Biochemist: The target is DNA topoisomerase IV from Bacteroidota, possibly just one domain of it.

Target sequence: MKQSIKLLIATIIIGIFSSWTNKTTNECHILHKGTFKYGDSETEIIVKIKGKKHTEYHNDKKYVIESKLEWVNDCEYNMTMKKVTIPDFPYGPGDVMNVKIKRVEGKEIYYTSTVKGQSWNGKLIKIG

Starting minibinder sequence: MSLKKVKTLELKNKKGETVKFEIFESEKGYFVIKTLPDGNQIPEPYPKKKLDEVIEKLKKEVEK

The two are predicted to dock like this:
């Protein structure tokens, strides 16, 4: 009886909290708009998402990748590269990167990206 | 154009953790995928560099 009451209370609190966060569309919606960082202390990439625009700033904004962003569902998007200023970058205008969100932990978004059959795992951190 | 992997380096950082670098040949340089100990993969472009220059830069990077 006492254990069941504690479990019920914890369940109610979790349910209410989850309802508020899930009401804004599952946890993937955190990536639909904002400013994010990617990389480490040696290689920091800033990502900005607004509407159908996806912009990456590389090497202290020395290089940019500008893409058109199209959501497939709340947790998956395609971005078509429009402008790539990174010299000798293996991808360019017309290439499509698919991004599938695997999980969200607070402000950290874990995903898999795929372009031309090449895939890697990444992590974005929302900063604004 | 497809990516051709030319070398893989597994180097240890100052904490003794393994960082993996997969070096791909590009048209005028190299493209590196760095895999951190937590599995996060970060692209690092090295345009207009020679392979030996890239390797030396990666070795210096993990020593920080």
């Amino acid at each position: 009886m006492k254990q069941s009451i504690k479990l019920l209370i914890a369940t109610i609190i979790i349910g209410i909290f989850s309802s508020w966060t899930n009401k804004t569309t599952n946890e993937c919606h955190i990536l639909h708009k904002g400013t994010f960082k990617y990389g480490d202390s040696e290689t920091e990439i800033i990502v900005k998402i607004k509407g159908k625009k996806h912009t990456e700033y590389h090497n202290d904004k020395k290089y940019v990748i500008e893409s058109k962003l199209e959501w497939v569902n709340d947790c998956e998007y395609n971005m078509t590269m429009k402008k790539v200023t990174i010299p000798d970058f293996p991808y360019g205008p017309g290439d499509v990167m698919n991004v599938k969100i695997k999980r969200v932990e607070g402000k950290e978004i874990y995903y898999t990206s795929t372009v031309k059959g090449q895939s890697w795992n990444g992590k974005l951190i929302k900063i604004g | 154009m497809s990516l051709k992997k030319v070398k893989t380096l597994e180097l240890k950082n100052k904490k003794g953790e393994t960082v993996k670098f997969e070096i791909f040949e590009s048209e005028k340089g190299y493209f590196v995928i760095k895999t951190l100990p937590d599995g996060n993969q970060i692209p690092e472009p090295y345009p207009k560099k020679k392979l030996d220059e890239v390797i030396e830069k990666l070795k210096k990077e993990v020593e920080k």

Structural biologist: All structures and effects on binding here are computed, not measured, and reflect how a structure prediction model judges the interface.

Biochemist: Is N40I+P45V+E61A+K64R a gain-of-affinity variant?

Structural biologist: Yes, predicted affinity improves, making it the best design so far. On the binder's fourth strand, Ile40 trades a hydrogen bond for packing against the target's Tyr110 and Lys123, while Val45 reaches target Asp88 and Phe89. Helix residue Ala61 removes a negative charge near target Asp40, though Arg64 loses a salt bridge to target Glu42. Better packing and less repulsion may both contribute.

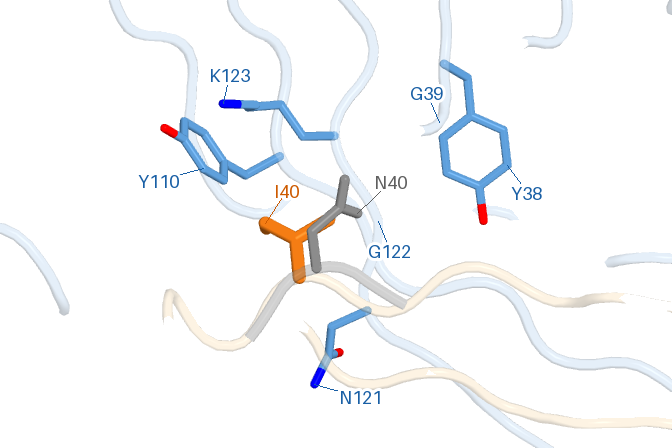
N40I, old side chain gray and new orange, with target Tyr110, Gly122 and Lys123 in blue. Each close-up shows one of several predicted models, with close polar atoms joined by dashes; the text counts only contacts that most of the models share.

Biochemist: With K34D+Q41M added, is binding tightened or loosened?

Structural biologist: Greatly loosened, by the look of the prediction, which finds no reliable binding arrangement. Binder Lys34, on the third strand, pairs with target Asp40, so an aspartate there probably turns attraction into repulsion. Methionine also lacks the amide with which binder Gln41 hydrogen-bonds to the backbone of target Asn121.

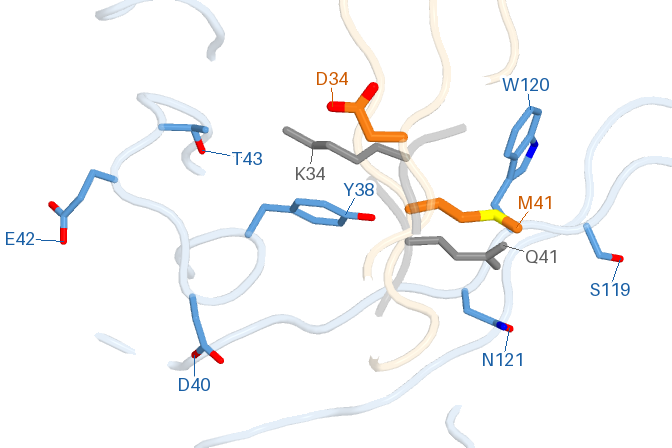
Q41M and K34D with target Tyr38, Asp40, Trp120 and Asn121.

Biochemist: If K28N+K34N+R64E goes in, what happens to binding?

Structural biologist: Predicted binding decreases sharply. The binder's Asn28 still touches target Asp88, Asn34 loses the salt bridge, and Glu64 makes no lasting contact. Together they make the binder more negative, which may matter more against this acidic surface than any single contact.

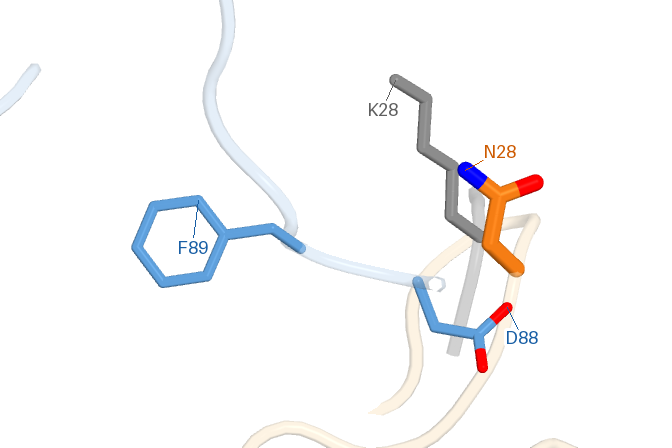
K28N with target Asp88 and Phe89.

Biochemist: Explain how F31L+I40Q changes binding.

Structural biologist: It erodes predicted binding. Binder Leu31 keeps the phenylalanine's contacts with target Pro90 and Trp120, but Gln40 touches only target Lys123, leaving Tyr110 and Gly122. The polar glutamine seems the likelier cause.

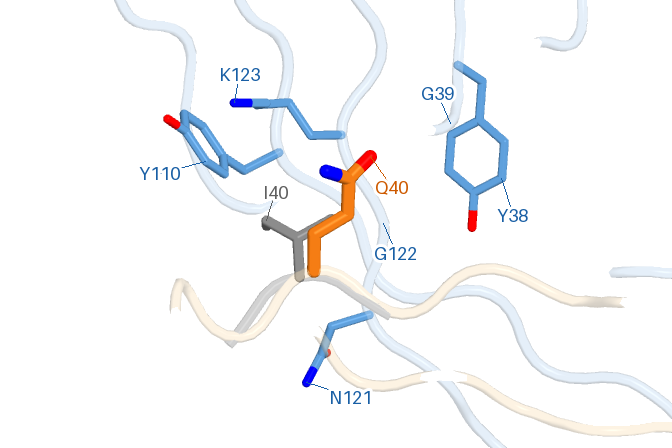
I40Q with target Tyr110, Gly122 and Lys123.

Biochemist: What is the expected outcome of Q41M+I42A relative to the best design so far?

Structural biologist: Likely severely impaired, with no convincing complex predicted. Binder Ile42 lies against target Gly39, Asp40 and Thr43. Alanine may be too small to cover that loop, and the neighboring glutamine's amide goes at the same time.

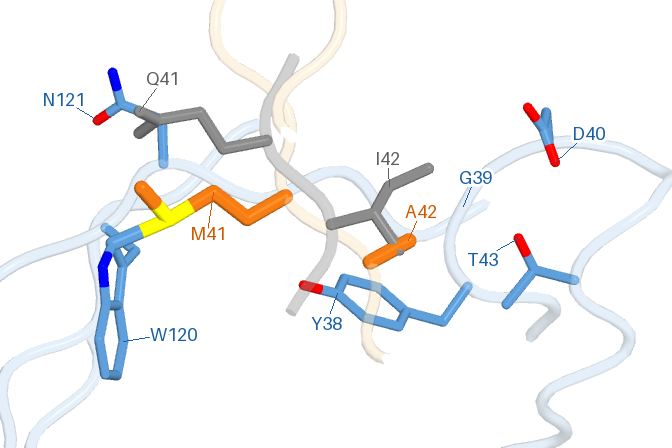
Q41M and I42A with target Gly39, Asp40, Thr43 and Asn121.

Biochemist: Does G29K+E44N+V45Y make this a weaker binder?

Structural biologist: Yes, weaker in the prediction. Binder Lys29 gains a hydrogen bond to target Tyr63, but Asn44 loses one to target Thr43. The bulky Tyr45 meets target Ile86 instead of Asp88 and Phe89, and the binder shifts, pulling its Phe31 off target Pro90 and Trp120. The losses apparently outweigh the gains.

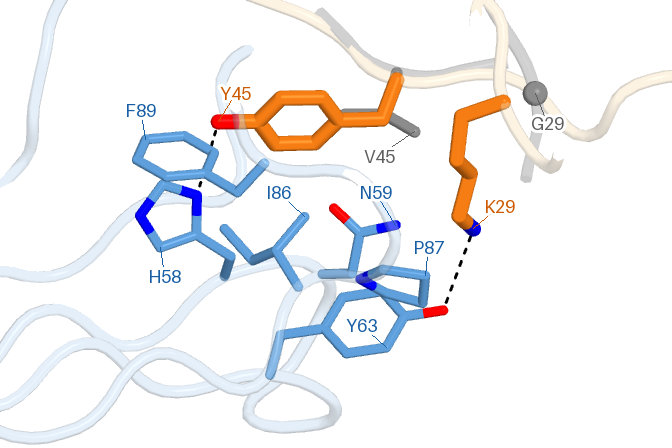
V45Y and G29K with target Tyr63, Ile86 and Pro87, the old binder overlaid on the new pose.

Biochemist: Is G29I+F31L a gain-of-affinity pair?

Structural biologist: Yes, computed affinity rises, and this becomes the best design so far. On the binder's third strand, Ile29 rests against target Pro87 and Asp88, where glycine offered no side chain. Leu31 keeps target Pro90 but leaves Trp120. The binder repositions, and its Ser26 hydrogen-bonds to target Asp88. Closer coverage of this proline-rich loop plausibly explains the gain.

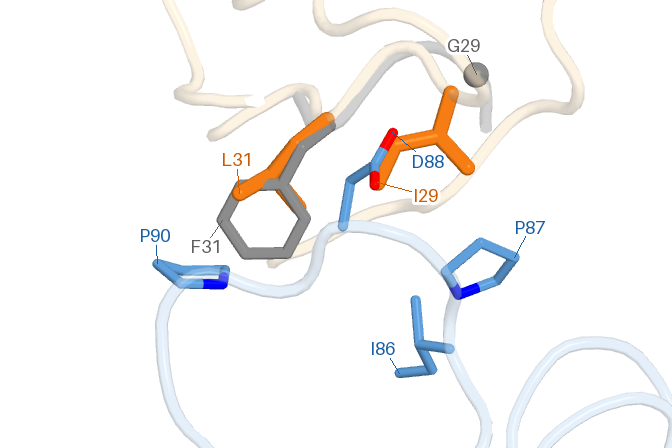
F31L and G29I with target Pro87, Asp88 and Pro90, the old binder overlaid on the new pose.

Biochemist: Does S26D+K34E+I40L+V45A tighten or loosen binding?

Structural biologist: It appears to loosen it drastically, as no dependable pose is predicted. Binder Asp26 and Glu34 would face target Asp88 and Asp40, respectively, and probably repel them. Leu40 reshapes a packing side chain, and Ala45 shortens the valine that now sits against target Tyr63 and Ile86.

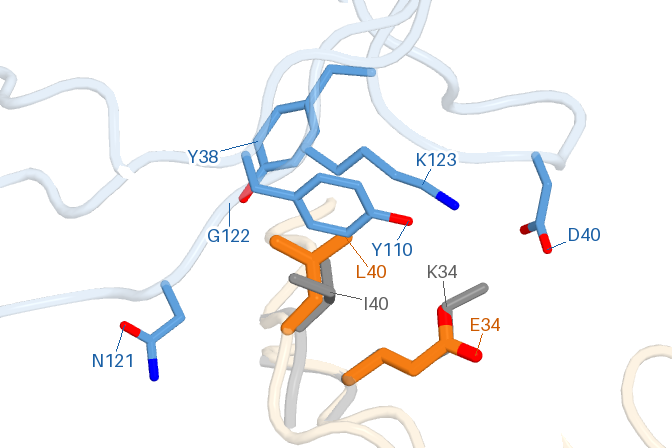
I40L and K34E with target Asp40, Tyr110 and Lys123, the variant overlaid on the earlier pose.

Biochemist: Suppose I introduce K34N+I42L. What happens to binding?

Structural biologist: Predicted binding stays about where it is, so neither mutation is kept. Binder Asn34 gives up the salt bridge to target Asp40, while Leu42 retains target Gly39 and adds Tyr38. Either the bridge is dispensable or the extra packing offsets it.

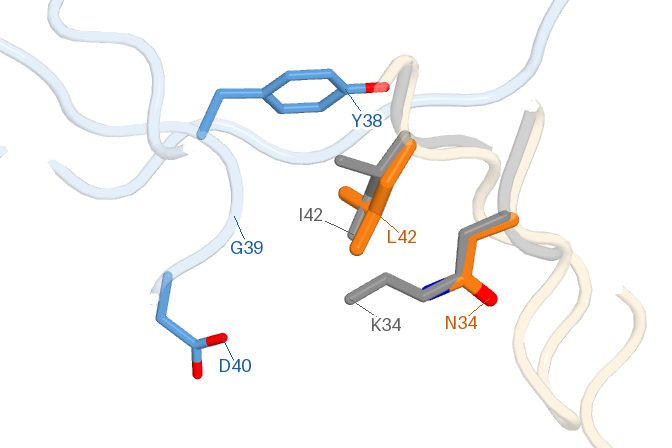
I42L and K34N with target Tyr38, Gly39 and Asp40.

Biochemist: Briefly, how does S26L+I42L+E44S change binding?

Structural biologist: It erodes modelled binding heavily. Binder Leu26 cannot make the serine's hydrogen bond to target Asp88, and binder Ile29 loses touch with that residue too. Leu42 repeats the contacts just tolerated, and Ser44 still meets target Thr43, so I suspect the missing hydroxyl at position 26.

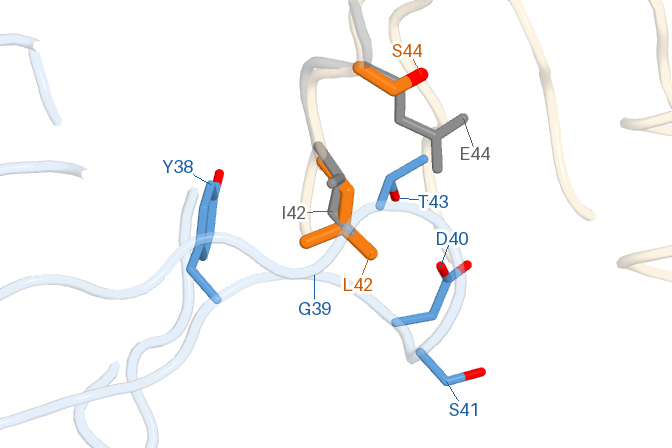
I42L and E44S with target Tyr38, Gly39 and Thr43.

Biochemist: What outcome is expected for L3Y+K28R against the best design so far?

Structural biologist: Likely comparable binding, so nothing is carried forward. The binder's loop residues Tyr3 and Arg28 add a hydrogen bond and a salt bridge, respectively, to target Asp88. However, binder Ile29 slips off that aspartate and the negative Glu27 moves near it, perhaps cancelling the gains.

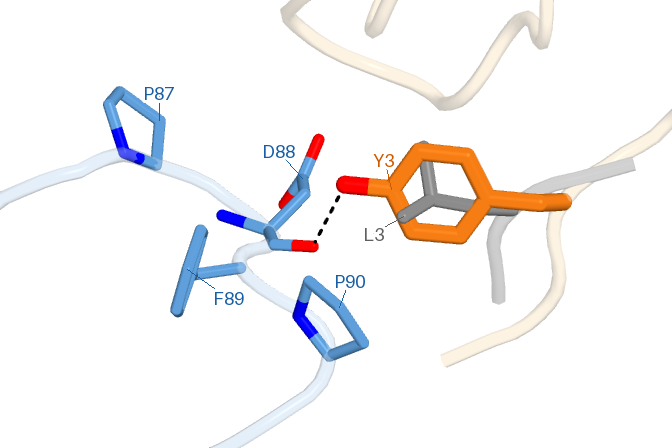
L3Y with target Asp88 and Pro90.

Biochemist: Does P43A+Y46W weaken the binder?

Structural biologist: Yes, it is predicted to be much weaker. Binder Pro43 nestles against target Tyr38 and Ile45, whereas alanine only grazes Ile45. Binder Trp46 keeps the tyrosine's contact with target Thr43. The pose shifts, and binder Gln41 loses hydrogen bonds to target Tyr38 and Asn121. The proline ring may both fill space and hold the strand in position.

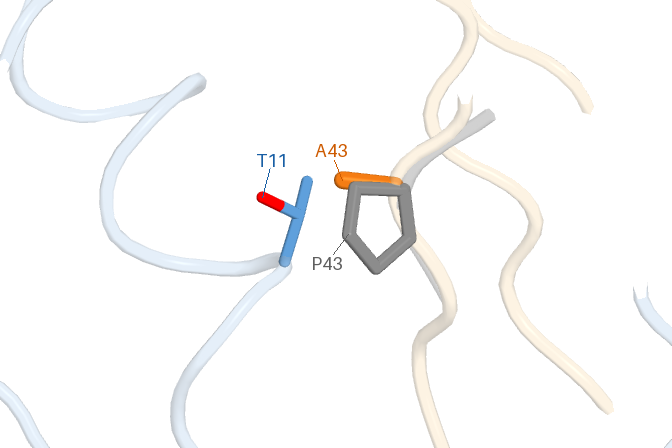
P43A with target Thr11, the old binder overlaid on the new pose.

Biochemist: Is S26A+L31I+V45S+Y46H a gain-of-affinity variant?

Structural biologist: No, it reduces predicted affinity. Binder Ala26 loses the hydrogen bond to target Asp88, Ile31 hardly reaches target Pro90, and His46 leaves target Thr43. Ser45 keeps a backbone hydrogen bond to target Asn59 but no longer presses against Tyr63 and Ile86. Any of these losses could contribute.

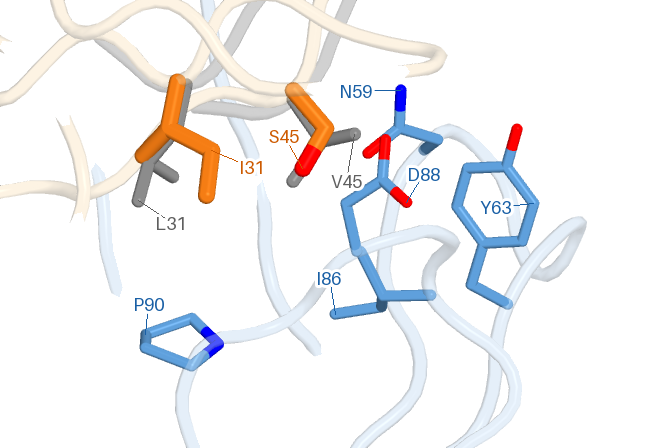
V45S and L31I with target Asn59, Tyr63, Ile86 and Pro90.

Biochemist: With E27M+K34Y+P47D, is binding tightened or loosened?

Structural biologist: Loosened, going by the prediction. Binder Asp47 gains a salt bridge to target Lys62 and a hydrogen bond to Tyr63, while Met27 remains peripheral. But binder Tyr34 merely brushes target Asp40, and binder Gln41 and Pro43 lose target Tyr38 and Ile45, respectively. The new polar bonds apparently cannot make up for the disturbed strand.

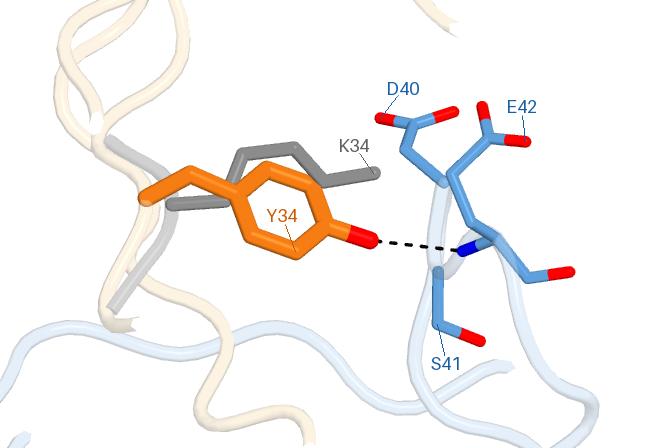
K34Y with target Asp40, Ser41 and Glu42.

Biochemist: What happens to binding if I add K34H+Q41M?

Structural biologist: Computed binding stays put, and the pair is not kept. The pose shifts, with binder His34 leaning on target Glu42 instead of pairing with Asp40. Binder Met41 retains packing on target Trp120 and the backbone-to-backbone hydrogen bond with Asn121. Since methionine can be tolerated, K34D and I42A look more responsible for the earlier collapses, although those arose in a different background.

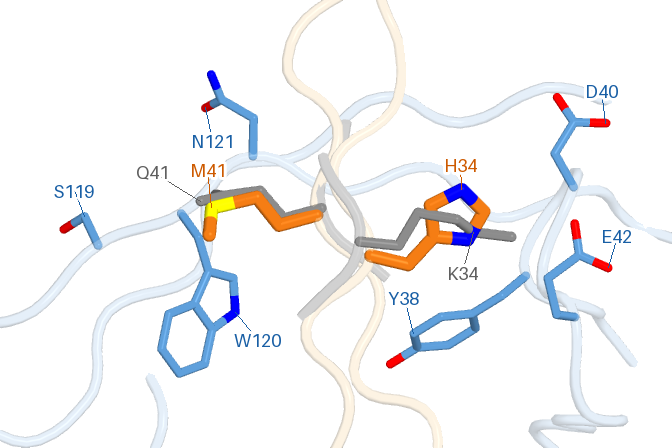
Q41M and K34H with target Asp40, Glu42, Trp120 and Asn121.

Biochemist: What does M1I+K57L+E63S do to binding?

Structural biologist: It boosts predicted binding and becomes the best design so far. Neither the binder's terminal Ile1 nor its helix residues Leu57 and Ser63 make a lasting target contact. Binder Leu36 and Ile42 now rest on target Asp40, and Lys34 swaps its salt bridge for a hydrogen bond to that residue's backbone. The contacts offer no clear explanation for the gain.

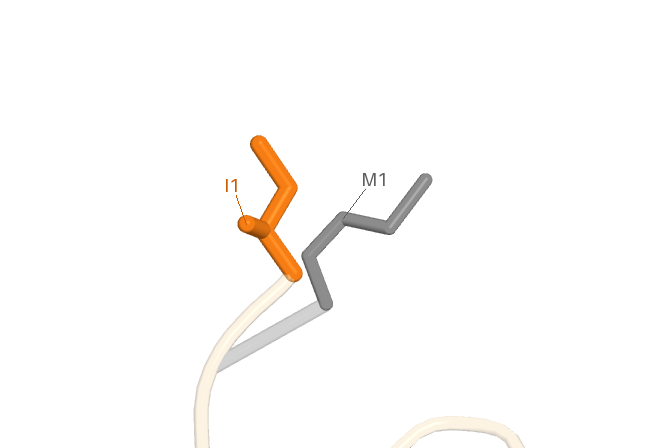
M1I, with the old binder overlaid on the new pose and no target residue close enough to draw.

Biochemist: What is the expected outcome of S2E+F24L relative to that design?

Structural biologist: Binding is likely impaired. Neither binder position steadily touches the target, before or after. Binder Leu36 and Ile42 come off target Asp40, while the Lys34 salt bridge returns. The effect seems indirect, perhaps because Phe24, on the second strand, supports the binder's fold.

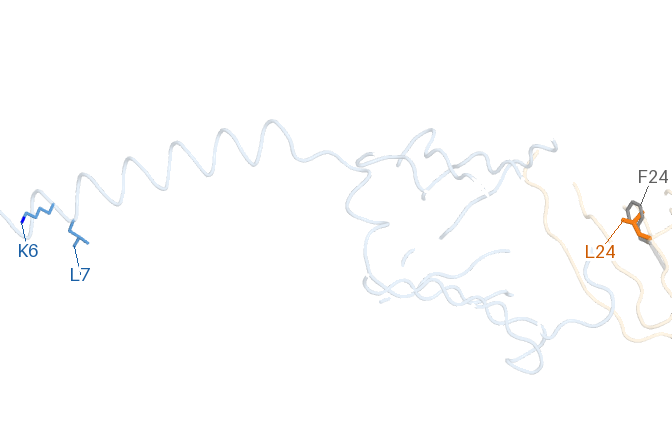
F24L with target Lys6 and Leu7.

Biochemist: Does K4S+F24D+I29N make it a weaker binder?

Structural biologist: Yes, the prediction is weaker binding. Binder Asn29 exchanges the isoleucine's packing on target Pro87 and Asp88 for a hydrogen bond to the Pro87 backbone, and binder Val45 loses target Tyr63. Positions 4 and 24 stay out of contact. Lost nonpolar coverage is a plausible cause, as is removing Phe24 again.

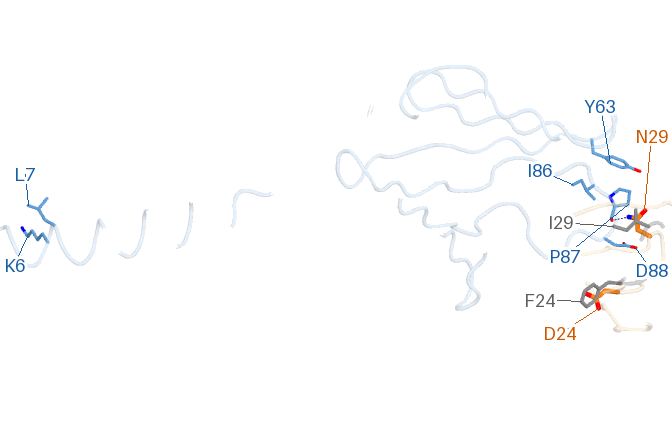
I29N and F24D with target Tyr63, Ile86, Pro87 and Asp88.

Biochemist: Is S2E+V54L a gain-of-affinity pair?

Structural biologist: No, predicted affinity is essentially unchanged, so it is not adopted. Binder positions 2 and 54, in a loop and the helix, make no lasting target contact either way. That S2E is tolerated here points toward F24L as the earlier problem.

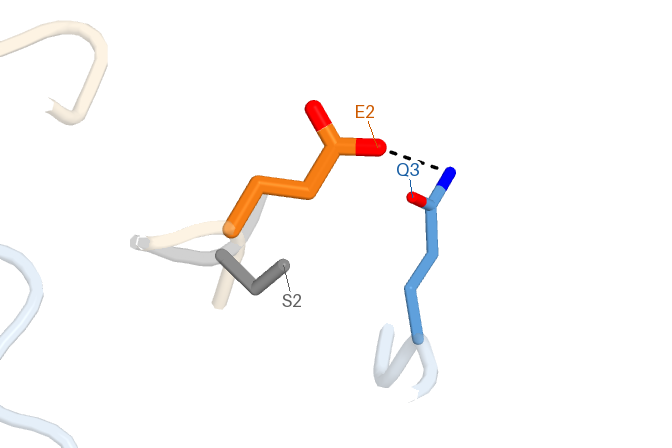
S2E with target Gln3.

Biochemist: Which design is best overall?

Structural biologist: The one combining N40I+P45V+E61A+K64R, G29I+F31L and M1I+K57L+E63S. It is predicted to bind far better than the starting design, with a confidently modelled interface.

Final sequence: ISLKKVKTLELKNKKGETVKFEIFESEKIYLVIKTLPDGIQIPEVYPKKKLDEVIELLKKAVSR

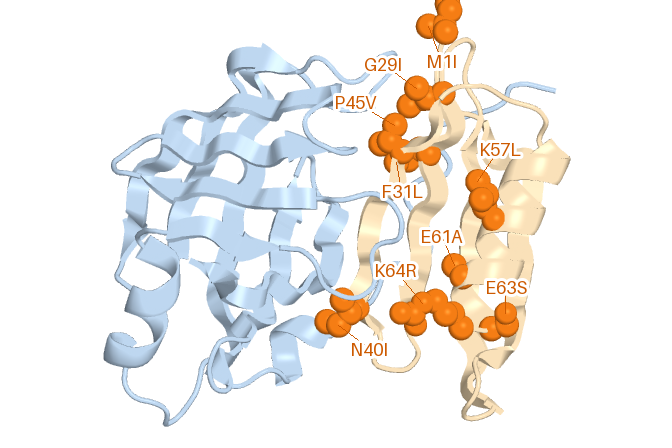
The final complex, target pale blue and binder pale orange, with side chains that differ from the start as orange spheres.

Biochemist: What does this target want from a binder?

Structural biologist: The predictions favor two anchoring regions, though individual roles are inferred because mutations always come in groups. One is the binder's fourth strand: Ile40 against target Tyr110 and Lys123, the backbone of residue 41 paired with target Asn121, a sizable aliphatic residue at 42 and proline at 43 against target Tyr38, and Val45 against target Tyr63 and Ile86. The other covers the target loop from Pro87 to Pro90, with nonpolar Ile29 and Leu31 for packing and Ser26 hydrogen-bonding to target Asp88.

They disfavor acidic side chains at binder positions 26 and 34, which face target aspartates, polar replacements at 29, 40 and 45, and trimming 42 or 43 to alanine. Binder Phe24 seems worth keeping despite lying outside the interface. Salt bridges look negotiable, since the one from binder Lys34 can go and new ones bring no evident net gain. The predictions mainly reward close nonpolar packing around the existing hydrogen bonds.